The starting design is a 117-residue nanobody with no reliably predicted way of sitting on its target, a death-on-curing family toxin from a type II toxin-antitoxin system in Bacillaceae. Every structure and outcome here is computed rather than measured, from predicted complexes judged at their interface.

The target: MKFEYLTYEDIIDIHDLALERYGGLQGHDKGCIEAKVAMPQEGFGDFEYYPRLFQKAAVYMYFITINHCFKDGNKRSGYLAASTFLNLNGYRIIVGNEELFNKCIEIADKKSRPILEDVEMWLEKYSEIYDYENDLDV

The starting binder: EVQLVESGGGLVQPGGSLRLSCVGSGRTSSIYVSGWYRQAPGQEPEFLARIISNGETKYADSVKGRFTISRDLAKSTVYLQMDYLKPEDTAVYYCNAISRLFLQGAWGQGTQVTVSS

Predicted structure:
Amino acid sequence: MKFEYLTYEDIIDIHDLALERYGGLQGHDKGCIEAKVAMPQEGFGDFEYYPRLFQKAAVYMYFITINHCFKDGNKRSGYLAASTFLNLNGYRIIVGNEELFNKCIEIADKKSRPILEDVEMWLEKYSEIYDYENDLDV
Amino acid sequence: EVQLVESGGGLVQPGGSLRLSCVGSGRTSSIYVSGWYRQAPGQEPEFLARIISNGETKYADSVKGRFTISRDLAKSTVYLQMDYLKPEDTAVYYCNAISRLFLQGAWGQGTQVTVSS
């Protein structure tokens, strides 16, 4: 199955909008962001390390949150990237931004950090099928 | 943020044609879906057409074959070509867009189309 992935520009725009809404300082490491853009599709030959839709969403959320590619806004960029990726692929997250942010706080805390599979399961549990390209009335 | 402005409405005789334009400004590269709707007084809004980022289109049955949605990405503009217009096409026509980012929607102010002898 072919998914629609986030681009470098998508991740930068997501971060810019997060800072506009929640504040924080601009700044990022371009190579760090490029690695996060590539990560959901990484693999060997035909084998993908992250073959499932919600696993890929969790990769965005988890590694953008913890790898600190941005000076500020890493947690918000993490969950907004996962949400945007899911929207592009026919799903929406049904919990609010406060709950998403709190999940990213948990991910960032080395003592309580869930494993990637726990984040995948959490995202799948709190997502529903949604065709937002037809939301405007078809 | 994306801002949209419609133009091209006006008075036209039955059987005539009009081309509506919807010019976008702001973060227009993030636009994933663009669409056209219309609303006549006392009626619910009616979907007419949409175009998504990969170029795929969809039309309401009521306008299929008469209306054509298209775009010029360099001008950040979406068009609605309306042919064989009928009095029942009289309405205010609105364009809209949804961004890839946060599903943020934007609407234009509307442009009046009047089809009358």

Numbering runs sequentially along each chain and follows no antibody scheme.

The first design changes binder arginine 27 to glutamine and valine 33 to lysine, both in the CDR1 loop. The pair is predicted to reduce affinity. Neither version has a dependable placement, so contacts cannot explain the difference, and the starting design remains the current lead.

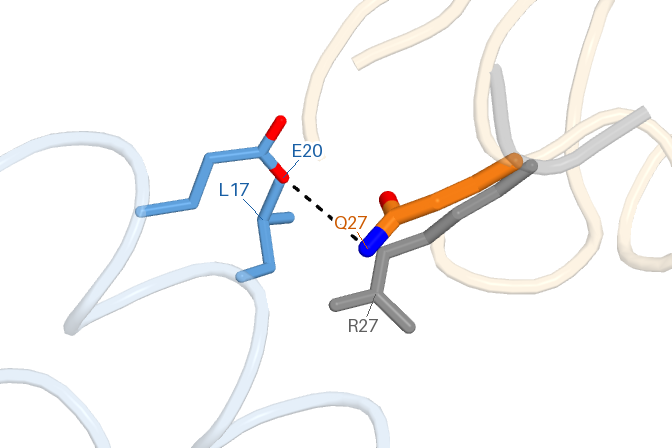
Arginine 27 to glutamine near target Leu17 and Glu20, with the old binder laid onto the new pose, the old side chain gray, the new one orange and target residues blue. The close-ups each come from a single predicted structure, whose polar contacts are dashed; the description keeps to bonds found in a majority of the models.

With serine 30 to glutamine in CDR1, the binder is expected to grip about as tightly. The longer side chain hydrogen-bonds to the target's helical Asp10 and Asp13 and rests against the latter. These plausible contacts bring no net gain, and Ser30 stays.

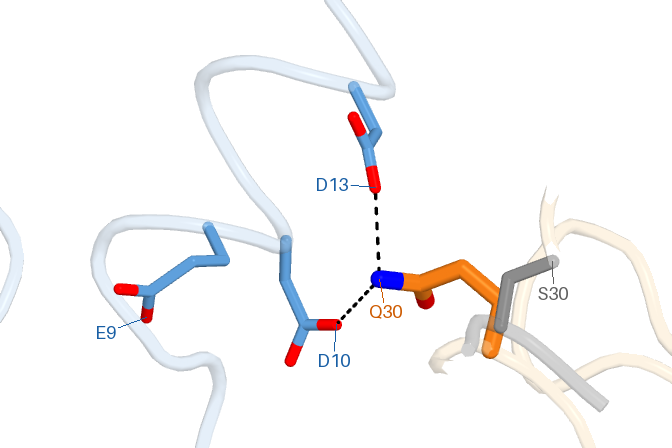
Serine 30 to glutamine, with target Glu9, Asp10 and Asp13.

Tyrosine 32 to leucine in CDR1, with leucine 101 to valine in CDR3, gives better predicted binding. The binder now has a defined position: Leu32 lies against target Leu88 and Tyr132, and Val101 against target Asp13 and Ile14. Smaller hydrophobic groups may fit these helical surfaces more easily, though neither substitution can be credited alone. Both enter the current lead.

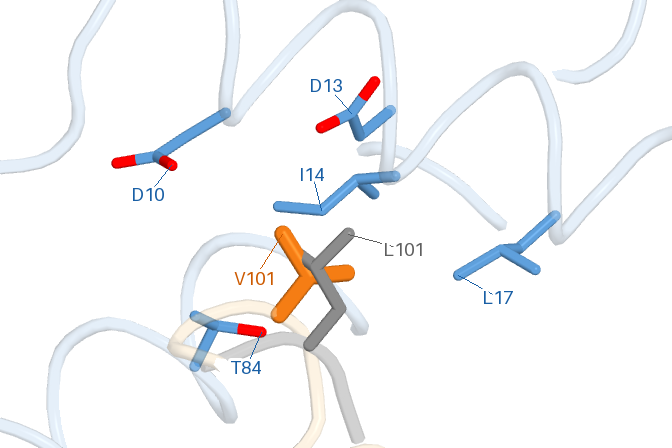
Leucine 101 to valine, with target Asp10, Asp13, Ile14, Leu17 and Thr84.

Changing leucine 32 to methionine and CDR3 arginine 100 to asparagine greatly reduces computed affinity. In the current lead, Arg100 forms salt bridges with target Glu4 and Asp10, hydrogen-bonds to the backbone of target Tyr5 and, like Leu32, touches target Leu88. Short, neutral asparagine cannot make salt bridges, which may be why the placement becomes uncertain, although methionine could contribute. Neither is kept.

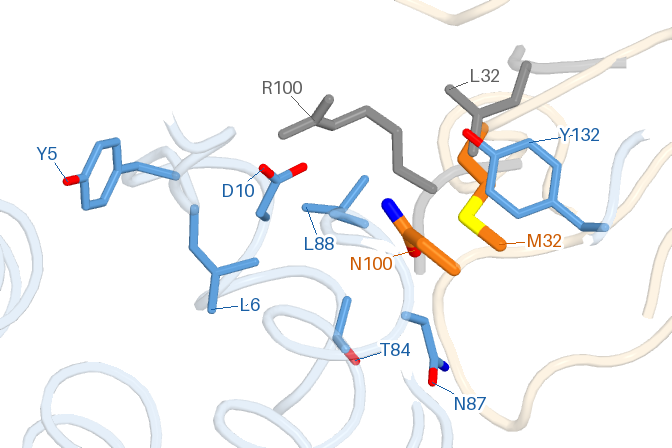
Arginine 100 to asparagine and leucine 32 to methionine, with target Tyr5, Asp10, Leu88 and Tyr132.

A design with arginine 27 to tyrosine and leucine 32 to valine is modelled to grip less tightly. It has no reliable pose. Tyrosine cannot replace the salt bridge from binder Arg27 to target Asp13, and valine may fall short of target Leu88 and Tyr132. The current lead stands.

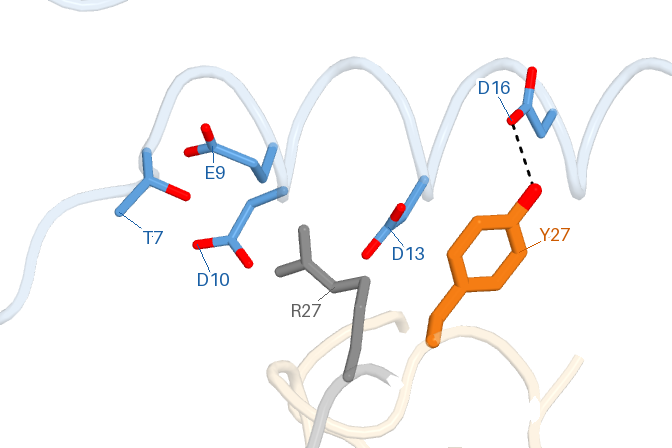
Arginine 27 to tyrosine, with target Thr7, Glu9, Asp10, Asp13 and Asp16.

For isoleucine 98 to proline and phenylalanine 102 to glycine, both in CDR3, the prediction is worse binding. Binder Ile98 has no consistent partner, but Phe102 sits against target Leu17 and Leu80 while its backbone hydrogen-bonds to target Thr84. Glycine removes that hydrophobic side chain, and both substitutions could reshape the loop. The design lacks a clear placement and is dropped.

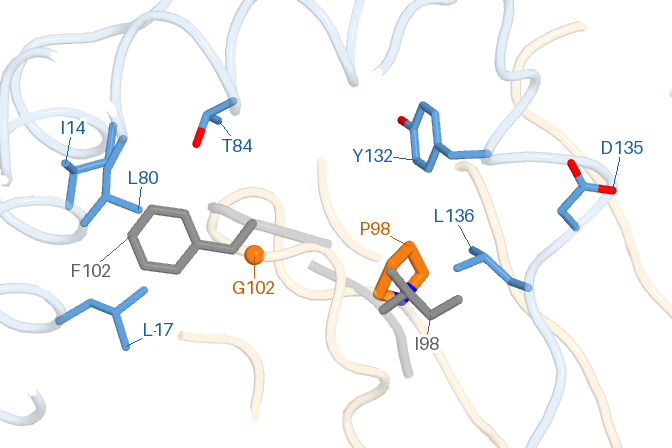
Phenylalanine 102 to glycine and isoleucine 98 to proline, with target Leu17, Leu80, Thr84 and Leu136.

Isoleucine 98 to glutamate with arginine 100 to alanine lowers predicted affinity. The pose is again uncertain. Alanine cannot reproduce arginine's links to target Glu4, Tyr5 and Asp10, and glutamate may bring unwelcome negative charge toward an acidic surface. The current lead is unchanged.

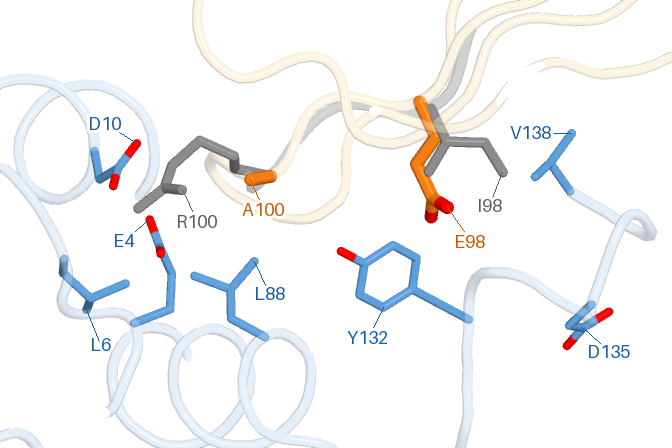
Arginine 100 to alanine and isoleucine 98 to glutamate, laid onto the earlier design's pose, with target Glu4, Asp10, Leu88 and Asp135.

With phenylalanine 102 to leucine alone, the binder is predicted to grip more tightly. Leucine keeps the contacts with target Leu17 and Leu80 and the backbone hydrogen bond to target Thr84, so an aromatic ring appears unnecessary. The unchanged partners do not explain the gain, though a smaller hydrophobic group may fit more comfortably. Leu102 joins the current lead.

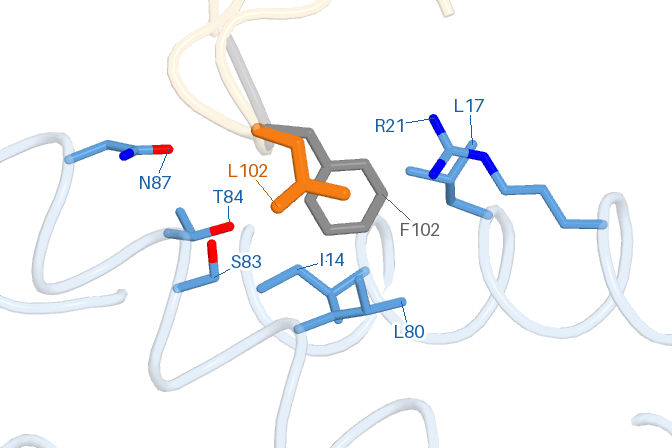
Phenylalanine 102 to leucine, with target Ile14, Leu17, Leu80 and Thr84.

Valine 33 to leucine with arginine 100 to threonine gives far worse predicted binding. The binder adopts a different pose. Its residue 33 trades target Tyr132 and Leu136 for Leu88, while Thr100 meets target Leu17 in place of arginine's polar partners. Losing that charged anchor may allow the rearrangement, and the design is set aside.

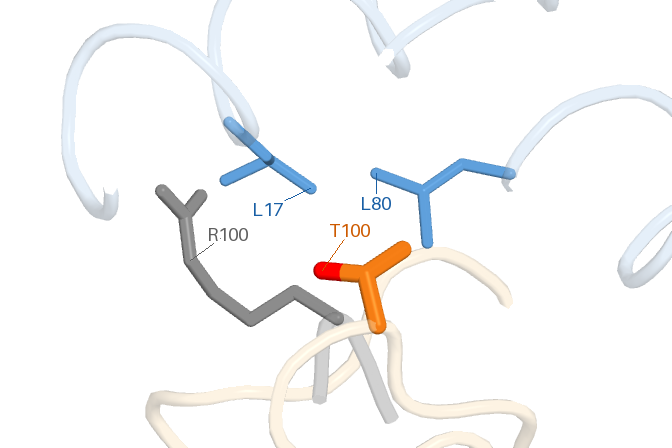
Arginine 100 to threonine, with the old binder laid onto the new pose beside target Leu17 and Leu80.

Changing valine 33 to tyrosine and arginine 100 to tyrosine sharply reduces modelled affinity. No trustworthy pose emerges. Tyr100 lacks the charge to pair with target Glu4 and Asp10, and Tyr33 may crowd the place valine occupies beside target Tyr132 and Leu136. Neither is carried forward.

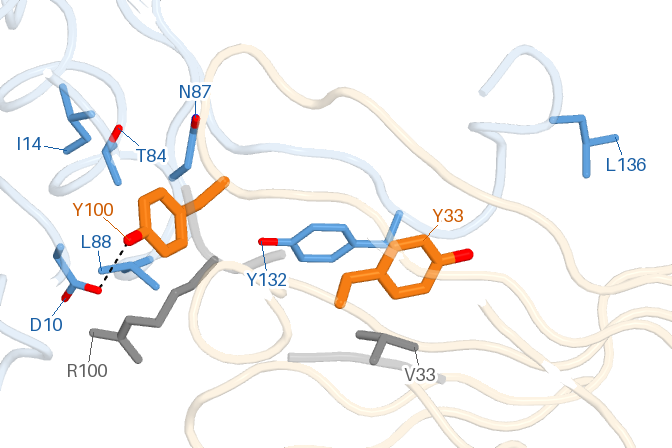
Arginine 100 to tyrosine and valine 33 to tyrosine, with target Asp10, Leu88, Tyr132 and Leu136.

The binder with arginine 27 to asparagine and serine 30 to tyrosine is expected to grip far less tightly. In the current lead, Arg27 makes salt bridges with target Asp10 and Asp13, and Ser30 grazes Asp13. Now Asn27 only brushes that aspartate, and Tyr30 finds no lasting partner. The pose shifts, and salt bridges from binder Arg50 to target Glu133 and binder Lys58 to target Asp137 also disappear, suggesting that CDR1 helps position the whole binder. The current lead stays.

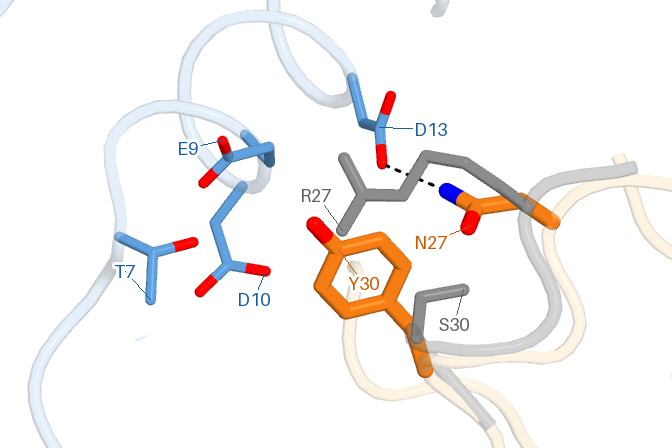
Arginine 27 to asparagine and serine 30 to tyrosine, with target Thr7, Glu9, Asp10 and Asp13.

For arginine 50 to lysine in CDR2 and glycine 105 to glutamine in CDR3, the prediction is better binding. Arg50 forms salt bridges with target Glu133 and Asp137 and touches target Leu136, whereas Lys50 only hydrogen-bonds to the Glu133 backbone. Binder Lys58 also loses its bridge to Asp137, and residue 105 has no steady partner in either form. The contacts do not explain the improvement, but both substitutions enter the current lead.

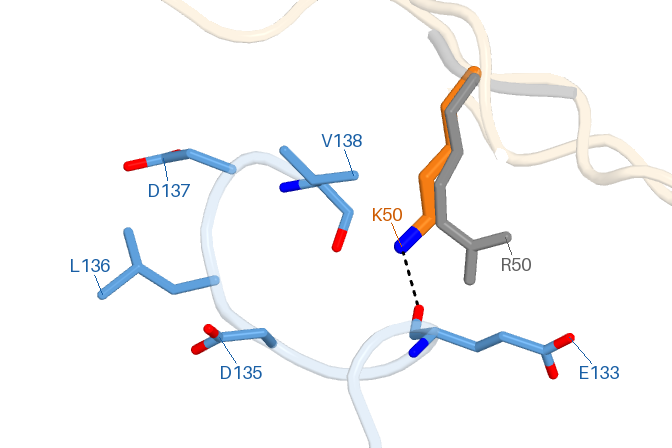
Arginine 50 to lysine, with target Glu133, Leu136 and Asp137.

Leucine 32 to phenylalanine with CDR3 leucine 103 to phenylalanine reduces computed affinity. Binder residue 32 still meets target Tyr132, while residue 103 keeps target Asn87, Tyr130 and Tyr132 and adds Leu88. Binder Arg27 even gains a salt bridge to target Asp16. Nothing here accounts for the loss, though the rings may crowd their shared patch. Both leucines stay.

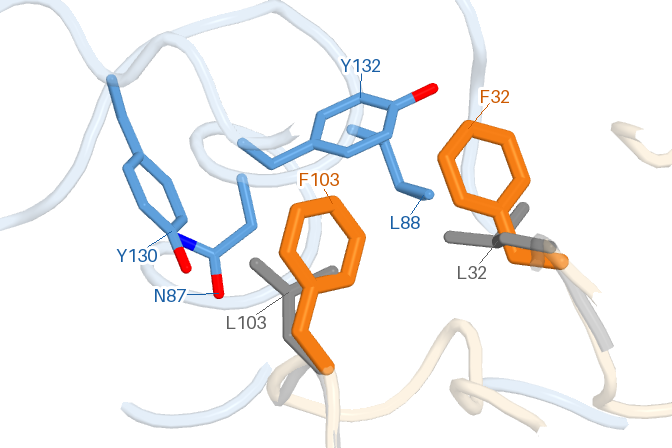
Leucine 103 to phenylalanine and leucine 32 to phenylalanine, with target Asn87, Leu88, Tyr130 and Tyr132.

With serine 99 to threonine and glutamine 104 to leucine in CDR3, the binder is modelled to grip more tightly. Residue 99 makes no consistent target contact before or after. Residue 104 lies against target Leu17 in both forms, and leucine is plausibly the better match for that nonpolar neighbour. Binder Arg27 also gains a hydrogen bond to target Thr7 and packing against target Asp10. The substitutions cannot be separated, and both join the current lead.

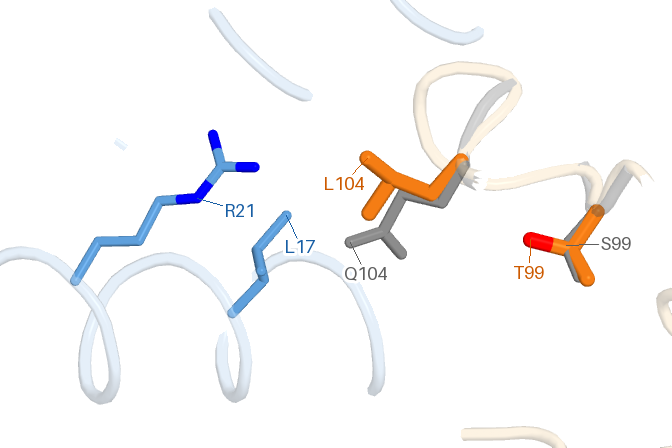
Glutamine 104 to leucine and serine 99 to threonine, with target Leu17 and Arg21.

Serine 30 to glutamine with CDR2 isoleucine 52 to asparagine gives far worse predicted binding. Gln30 hydrogen-bonds to target Asp10, where serine has no steady contact, and binder Leu32 regains target Leu88. However, binder Arg27 loses its hold on target Thr7 and Asp10, and Asn52 only skims target Glu133, against which isoleucine rests. Glutamine may compete with arginine for Asp10, but it is roughly neutral in the starting design, so the cause could be the new context or Asn52. Neither is kept.

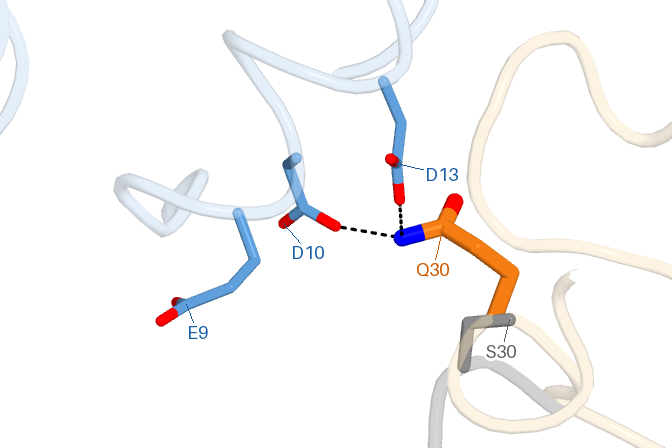
Serine 30 to glutamine, with target Glu9, Asp10 and Asp13.

The best design overall carries Leu32, Lys50, Thr99, Val101, Leu102, Leu104 and Gln105. It has a confidently modelled interface and is predicted to bind far better than the start.

Its sequence: EVQLVESGGGLVQPGGSLRLSCVGSGRTSSILVSGWYRQAPGQEPEFLAKIISNGETKYADSVKGRFTISRDLAKSTVYLQMDYLKPEDTAVYYCNAITRVLLLQAWGQGTQVTVSS

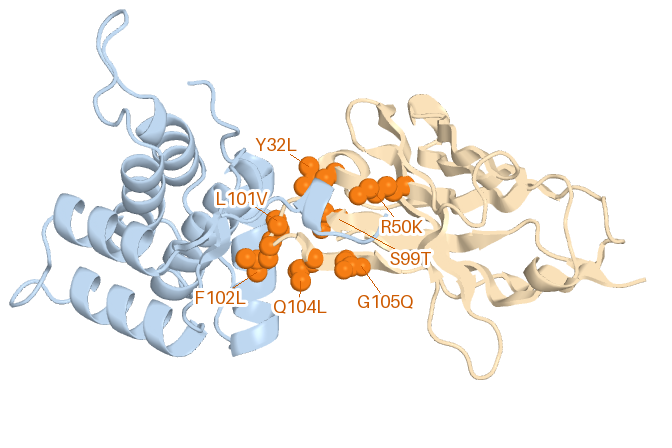
The whole final complex, with the target pale blue, the binder pale orange and side chains that differ from the start as orange spheres.

Against this target, the predictions favor long, positive side chains beside a compact hydrophobic surface. Binder Arg27 pairs with target Asp10 and Asp13, and binder Arg100 with target Glu4 and Asp10. In CDR3, aliphatic residues are favored: Val101 against target Ile14, Leu102 against target Leu17 and Leu80, Leu103 against target Asn87, Tyr130 and Tyr132, and Leu104 against target Leu17. Binder Leu32 and Val33 also cover target Tyr132, while binder Phe47, Lys50, Ile52, Lys58 and Ile98 meet the target's C-terminal stretch.

The predictions argue against replacing either arginine, adding bulk at binder positions 32, 33 or 103, removing the side chain at 102, or making 52 polar. Each of those warnings comes from paired substitutions, and only the gain from Leu102 is isolated. Extra contacts alone are a poor guide: what the predictions favor is hydrophobic packing of moderate size that leaves both arginines with their acidic partners.